Researcher: The surface in question is a patch of loops, with a little strand, on a bacterial cupin domain-containing protein, and the binder covering it is a nanobody.

The target sequence is: MSERDVFPDFIRALPMVDSPLASLRGWMLQTGQALAMFYEIPDGVDVPEHAHGAQWGVVLEGSIDFTIGGETRTYGRGDAYFVPDDVAHSAVIHPGYVGIDVFADADRYRPREED

The starting binder is: EVQLQASGGGLVQAGGSLRLSCAASGRSISDYAMAWFRQAPGKEREFVTAIGWSGRETSYTDSVKGRFTISRDNAKNTVYLEMNSLKPEDTAVYYCATSETSYIFDLRKAEDIKYWGQGTQVTVSS

Modeller: Every effect I describe comes from scoring a predicted interface, so structures and outcomes alike are computed, not measured. Numbering runs sequentially along each chain, with no antibody scheme.

Researcher: The first round combines R56I, T58F and S59R in CDR2 with F105Y in CDR3. Is this variant a weaker or stronger predicted partner?

Modeller: Much weaker, it appears. Originally, binder R56 forms a salt bridge with target D105, T58 and S59 hydrogen-bond to the backbone of target A51 and E49, and F105 rests against target V47, P48 and H50. The variant has no reliable placement, so no single mutation can be blamed.

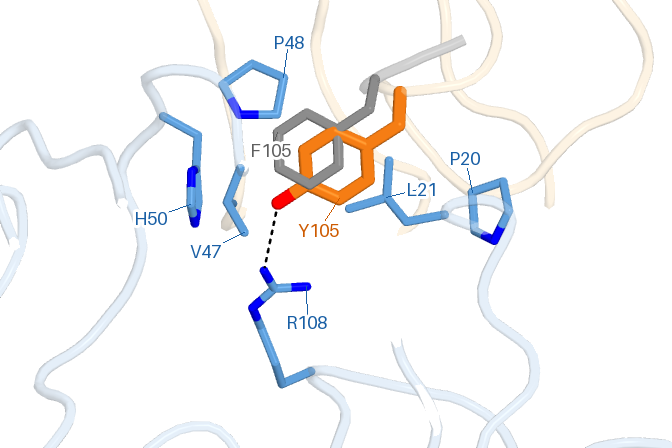
F105Y near target V47, P48 and H50, with the old side chain gray, the new one orange and target residues blue. Here and below, any dashes link polar atoms that lie close in one sampled model; the text counts only contacts that most of the models share.

Researcher: Is Y103M, in CDR3, likely to make the binder stickier?

Modeller: No, likely unchanged. Tyrosine lies against target P20 and Y109, while methionine keeps Y109 and reaches V17, S19 and L24. Hydrogen bonds also appear elsewhere, without net benefit. Either hydrophobic side chain seems acceptable, and the start remains the running best.

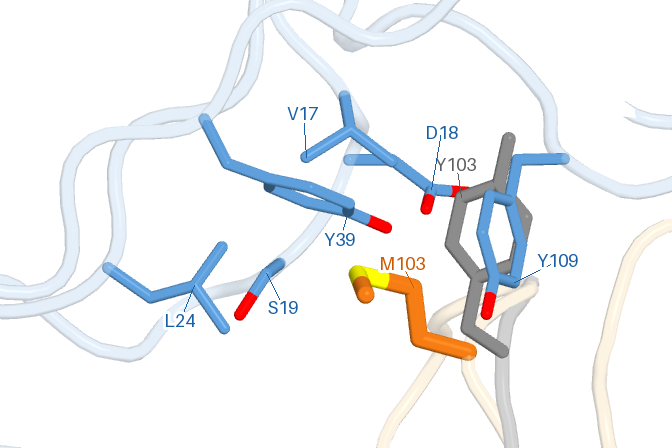
Y103M among target V17, S19, L24 and Y109, with the old binder laid onto the new pose.

Researcher: Which direction does predicted affinity move with R56A?

Modeller: Nowhere; it stays about level, so the mutation is not kept. Alanine still touches target D105 but cannot form the salt bridge. That bridge may be dispensable, or offset by new hydrogen bonds from binder S102 and Y103 to target R110.

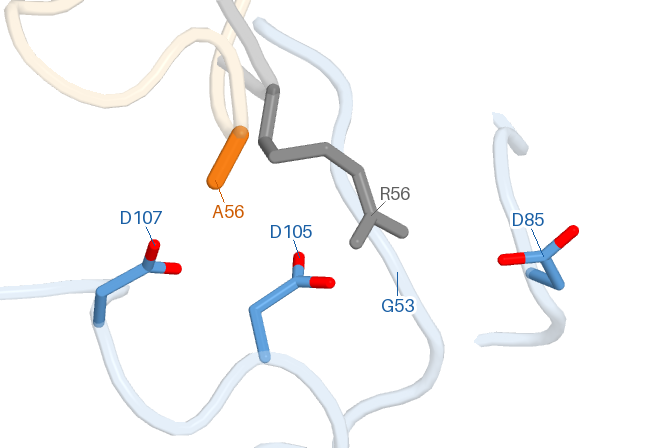
R56A beside target D85, D105 and D107.

Researcher: Suppose S59K were present. Would the model make this a poorer binder?

Modeller: Yes, a far poorer one. Serine hydrogen-bonds to the backbone of target E49 and sits against H50, whereas the lysine variant cannot be placed with confidence. A long, charged side chain probably does not fit so close to the backbone, which may also apply to the earlier arginine.

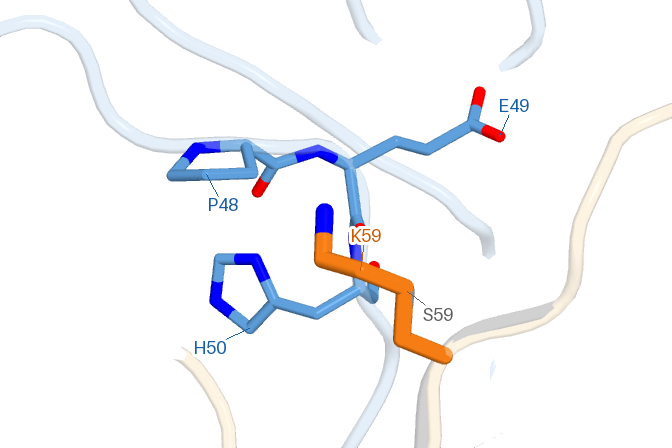
S59K near target P48, E49 and H50, with the variant laid onto the earlier design's pose.

Researcher: Does W53P, in CDR2, strengthen predicted binding?

Modeller: Yes, it does, and this becomes the running best. Tryptophan leans on target D107 and R110; proline keeps only R110. Meanwhile, binder T101 and S102 gain hydrogen bonds to the backbone of target D18 and R110, respectively. Removing the bulky ring may let CDR3 settle better.

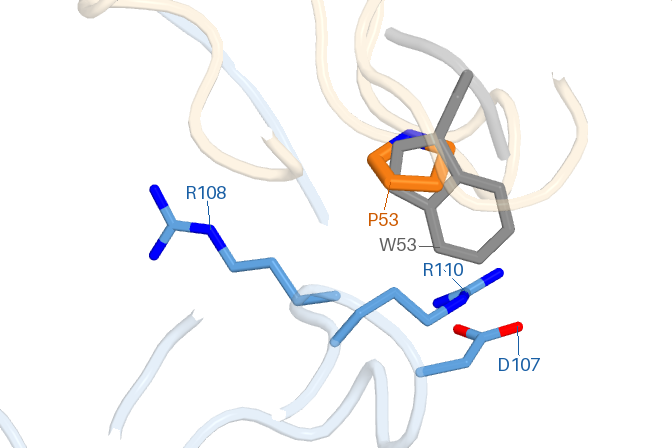
W53P beside target D107, R108 and R110.

Researcher: Does D31R, in CDR1, reduce the expected affinity?

Modeller: No, affinity seems steady, and the running best stands. Aspartate forms a salt bridge with target R110, and arginine merely lies against it. Even charge reversal is tolerated, suggesting that this bridge contributes little.

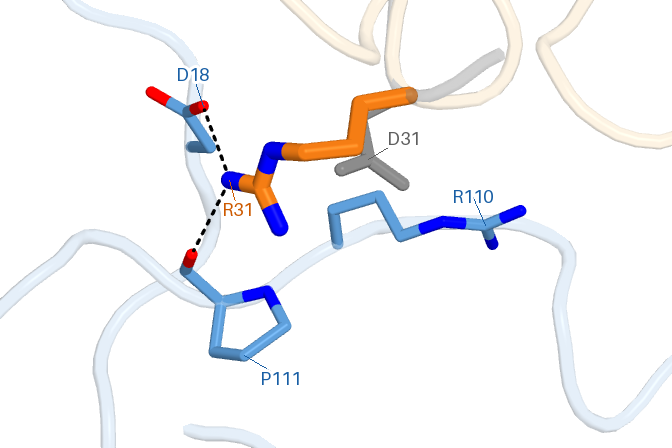
D31R near target D18, R110 and P111.

Researcher: Take A33V in CDR1 with T101Y, S102D and D106V in CDR3. Is that a weaker or stronger partner in the model?

Modeller: Far weaker, it appears, with no dependable pose. Binder A33 has no lasting contact to lose, but T101, S102 and D106 hydrogen-bond to target D18, R110 and S19, respectively. Three polar contacts are disturbed at once, and their effects cannot be separated.

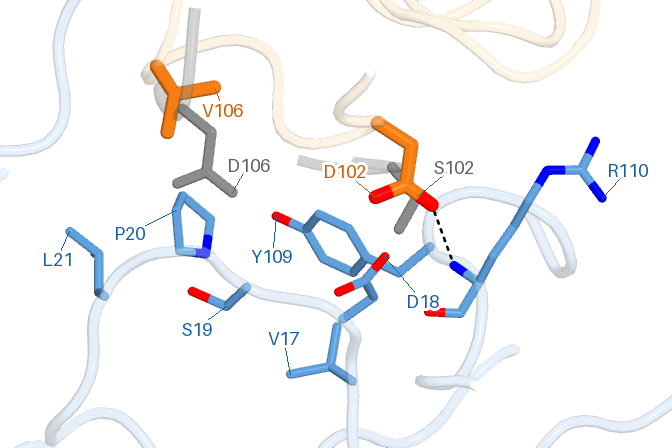
S102D and D106V near target D18, S19, L21, Y109 and R110.

Researcher: Is P53E likely to make the binder stickier?

Modeller: No, likely much less sticky. Proline rests on target R110, while glutamate only grazes D107 through R110, and binder D31 loses its salt bridge to R110. Despite the nearby arginines, an acid may be unwelcome beside target D107, where uncharged proline and tryptophan both do better.

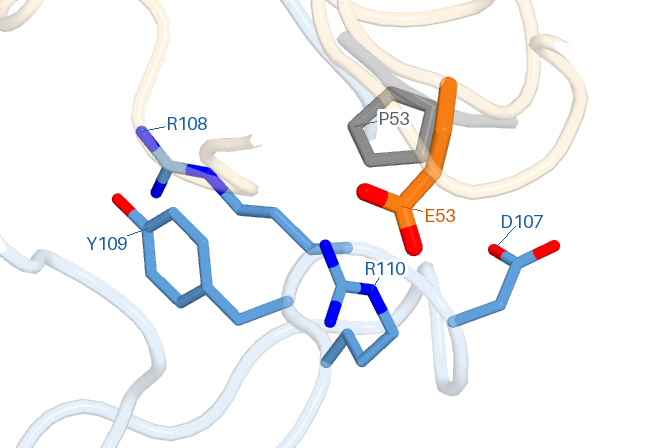
P53E beside target D107, R108, Y109 and R110.

Researcher: Which way does computed affinity move with S102D alone?

Modeller: Sharply downward. Serine nestles against target Y109 and R110 and bonds to the R110 backbone; with aspartate, no trustworthy pose emerges. The larger, negative group probably suits neither that backbone nor nearby target D18. This mutation could by itself account for the earlier combination's drop.

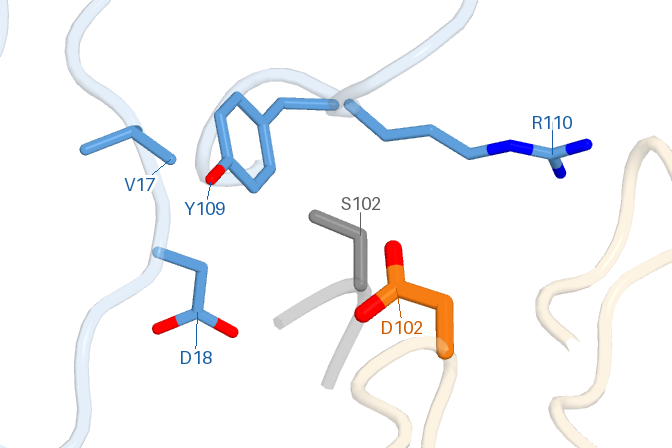
S102D among target V17, D18, Y109 and R110.

Researcher: Suppose D31R, E57D, Y103M and K114L were present together. Would we expect a poorer binder?

Modeller: No, a better one, and all four enter the running best. Binder R31 trades the salt bridge with target R110 for one with E113 and bonds to the P111 backbone. In CDR2, D57 keeps glutamate's bridge to target R108 and its contact with H52, but leaves H50. M103 keeps target S19 and Y109, exchanging A22 and L24 for V17. Position 114, in CDR3, has no stable contact either way. D31R and Y103M each made little difference alone, and the gain cannot be assigned to any one mutation.

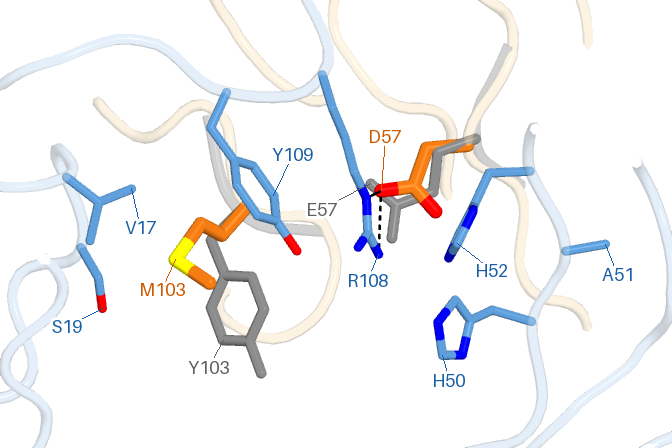
Y103M and E57D with target V17, S19, H52, R108 and Y109.

Researcher: Does S102A strengthen binding in the prediction?

Modeller: No, binding gets much weaker. Here, serine hydrogen-bonds to target D18 and the R110 backbone, while alanine retains only a contact with Y109. Since aspartate also fares badly, the position seems to need a small, neutral hydroxyl group.

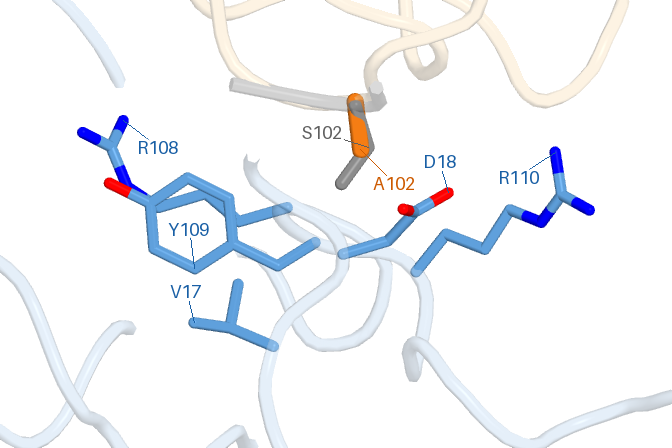
S102A among target D18, Y109 and R110.

Researcher: Does R108K, in the binder's CDR3, reduce predicted affinity?

Modeller: Yes, affinity seems to decrease. Arginine lies against target P48, whereas lysine instead bonds to the backbone of target D46. The charge is unchanged, so arginine's broad, flat end may be what suits the proline ring.

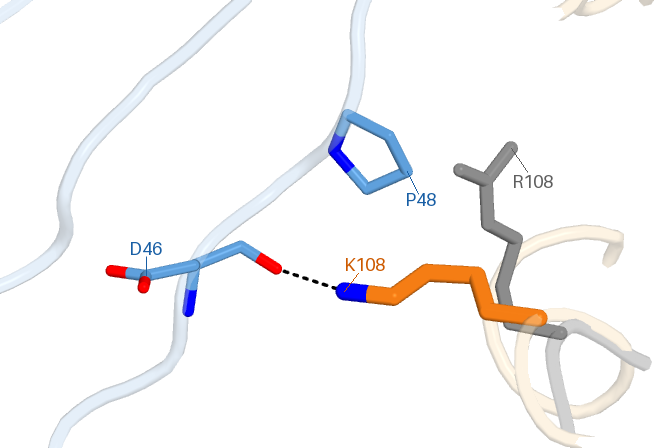
Binder R108K near target D46 and P48.

Researcher: Is the D57S variant a weaker or stronger modelled partner?

Modeller: Considerably weaker, it appears. Aspartate touches target H52 and forms a salt bridge with target R108; serine offers only a hydrogen bond to that arginine. Both glutamate and aspartate make the bridge, so negative charge is probably what matters.

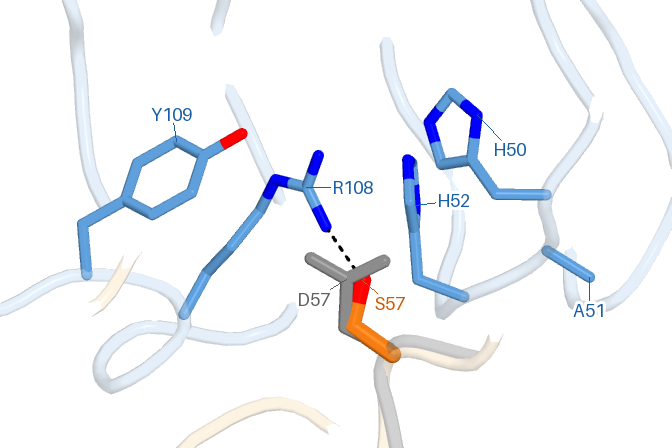
D57S near target H50, H52 and R108.

Researcher: Is D106G likely to make the binder stickier?

Modeller: Yes, likely stickier, and it joins the running best. Aspartate bonds to target S19 and contacts P20, which glycine hardly reaches. However, binder M103 gains P20, T101 regains its bond to the target D18 backbone, and F105 leaves target V47, P48 and H50 and now lies against P20, L21, L24 and V45. Glycine's flexibility may let CDR3 repack on this hydrophobic patch.

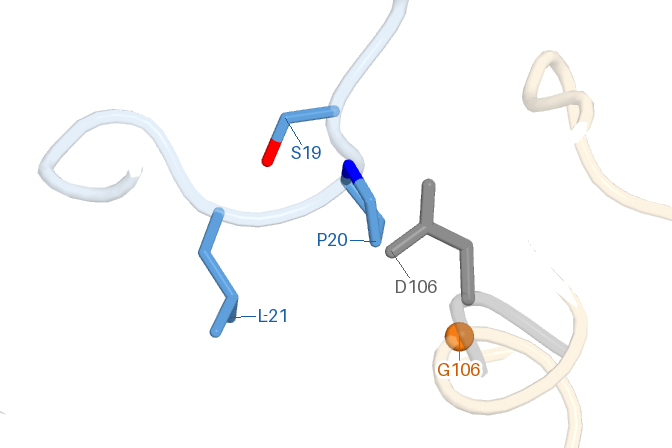
D106G beside target S19, P20 and L21.

Researcher: Which direction does expected affinity move with S30E in CDR1, plus R56I, D57Y and G106D?

Modeller: Steeply downward, with no credible pose. Binder S30 only skims target R110, but the other mutations remove R56's bridges to target D85 and D105, remove D57's bridge to target R108, and undo the glycine. The previous two rounds make positions 57 and 106 suspects, though neither is isolated here.

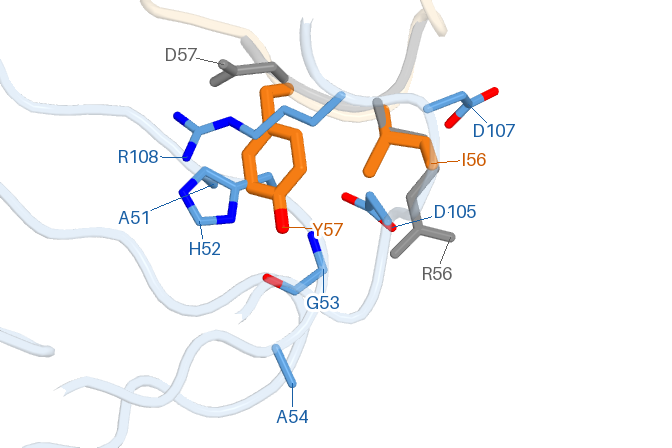
D57Y and R56I near target H52, D105, D107 and R108, with the variant laid onto the earlier design's pose.

Researcher: Suppose I104A were present in CDR3. Would the prediction be for a poorer binder?

Modeller: No, about as good as before, and the running best stands. Isoleucine touches target H50, while alanine has no persistent contact. Binder S59 also loses its bond to target E49, so neither interaction looks essential. That suggests lysine's trouble at 59 is more than a lost bond.

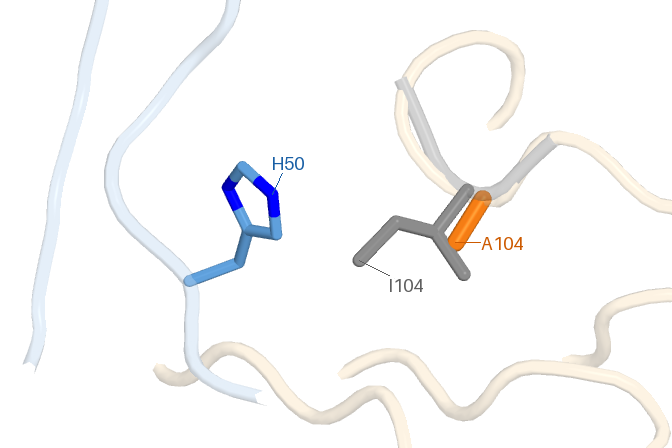
I104A beside target H50.

Researcher: Does combining R31D with T101S, S102D and D112G in CDR3 strengthen computed binding?

Modeller: No, binding gets far weaker, and the pose is uncertain. The mutations replace binder R31, which pairs with target E113, and T101 and S102, which both bond to target D18. Binder D112 has no regular contact. S102D is the obvious suspect from its earlier result, though the others may contribute.

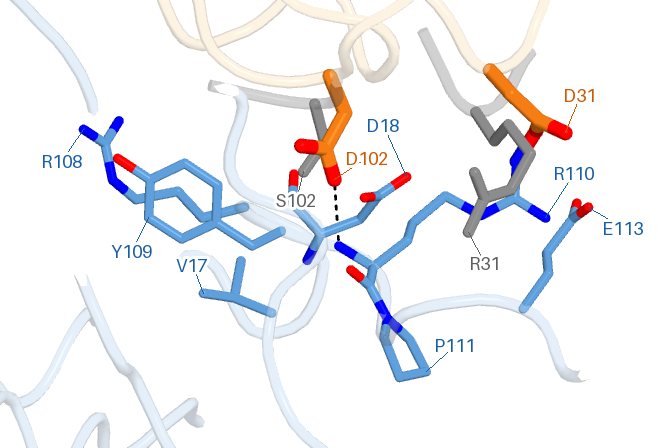
S102D and R31D near target D18, Y109, R110, P111 and E113.

Researcher: Which design is best overall?

Modeller: The one carrying D31R, W53P, E57D, Y103M, D106G and K114L. It has a confidently modelled interface and is predicted to bind far better than the start.

Its sequence is: EVQLQASGGGLVQAGGSLRLSCAASGRSISRYAMAWFRQAPGKEREFVTAIGPSGRDTSYTDSVKGRFTISRDNAKNTVYLEMNSLKPEDTAVYYCATSETSMIFGLRKAEDILYWGQGTQVTVSS

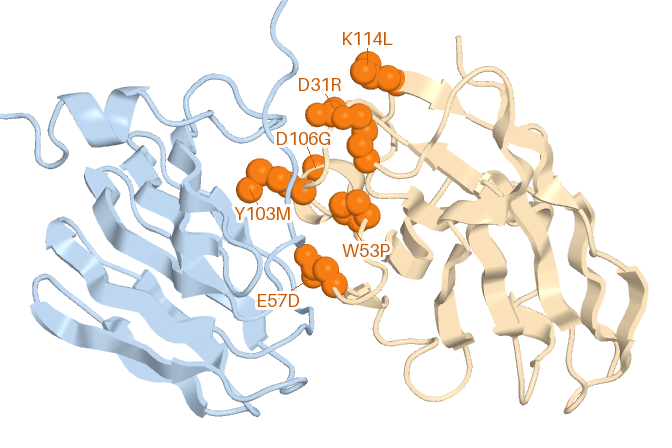
The whole final complex, with the target pale blue, the binder pale orange and side chains that differ from the start as orange spheres.

Researcher: So what does this target want from a binder?

Modeller: The predictions favor serine at binder position 102, bonding to target D18 and R110, and an acid at 57, facing target R108. They favor compact proline at 53, glycine at 106, serine over lysine at 59, and arginine over lysine at 108, against target P48. Hydrophobic side chains at 103 and 105 cover the patch around target P20, though the need for F105 is never tested alone. Positions 31, 56 and 104 look more forgiving. The changes to avoid are an acid at 53 or 102, loss of the hydroxyl at 102, loss of the charge at 57, and a long basic side chain at 59.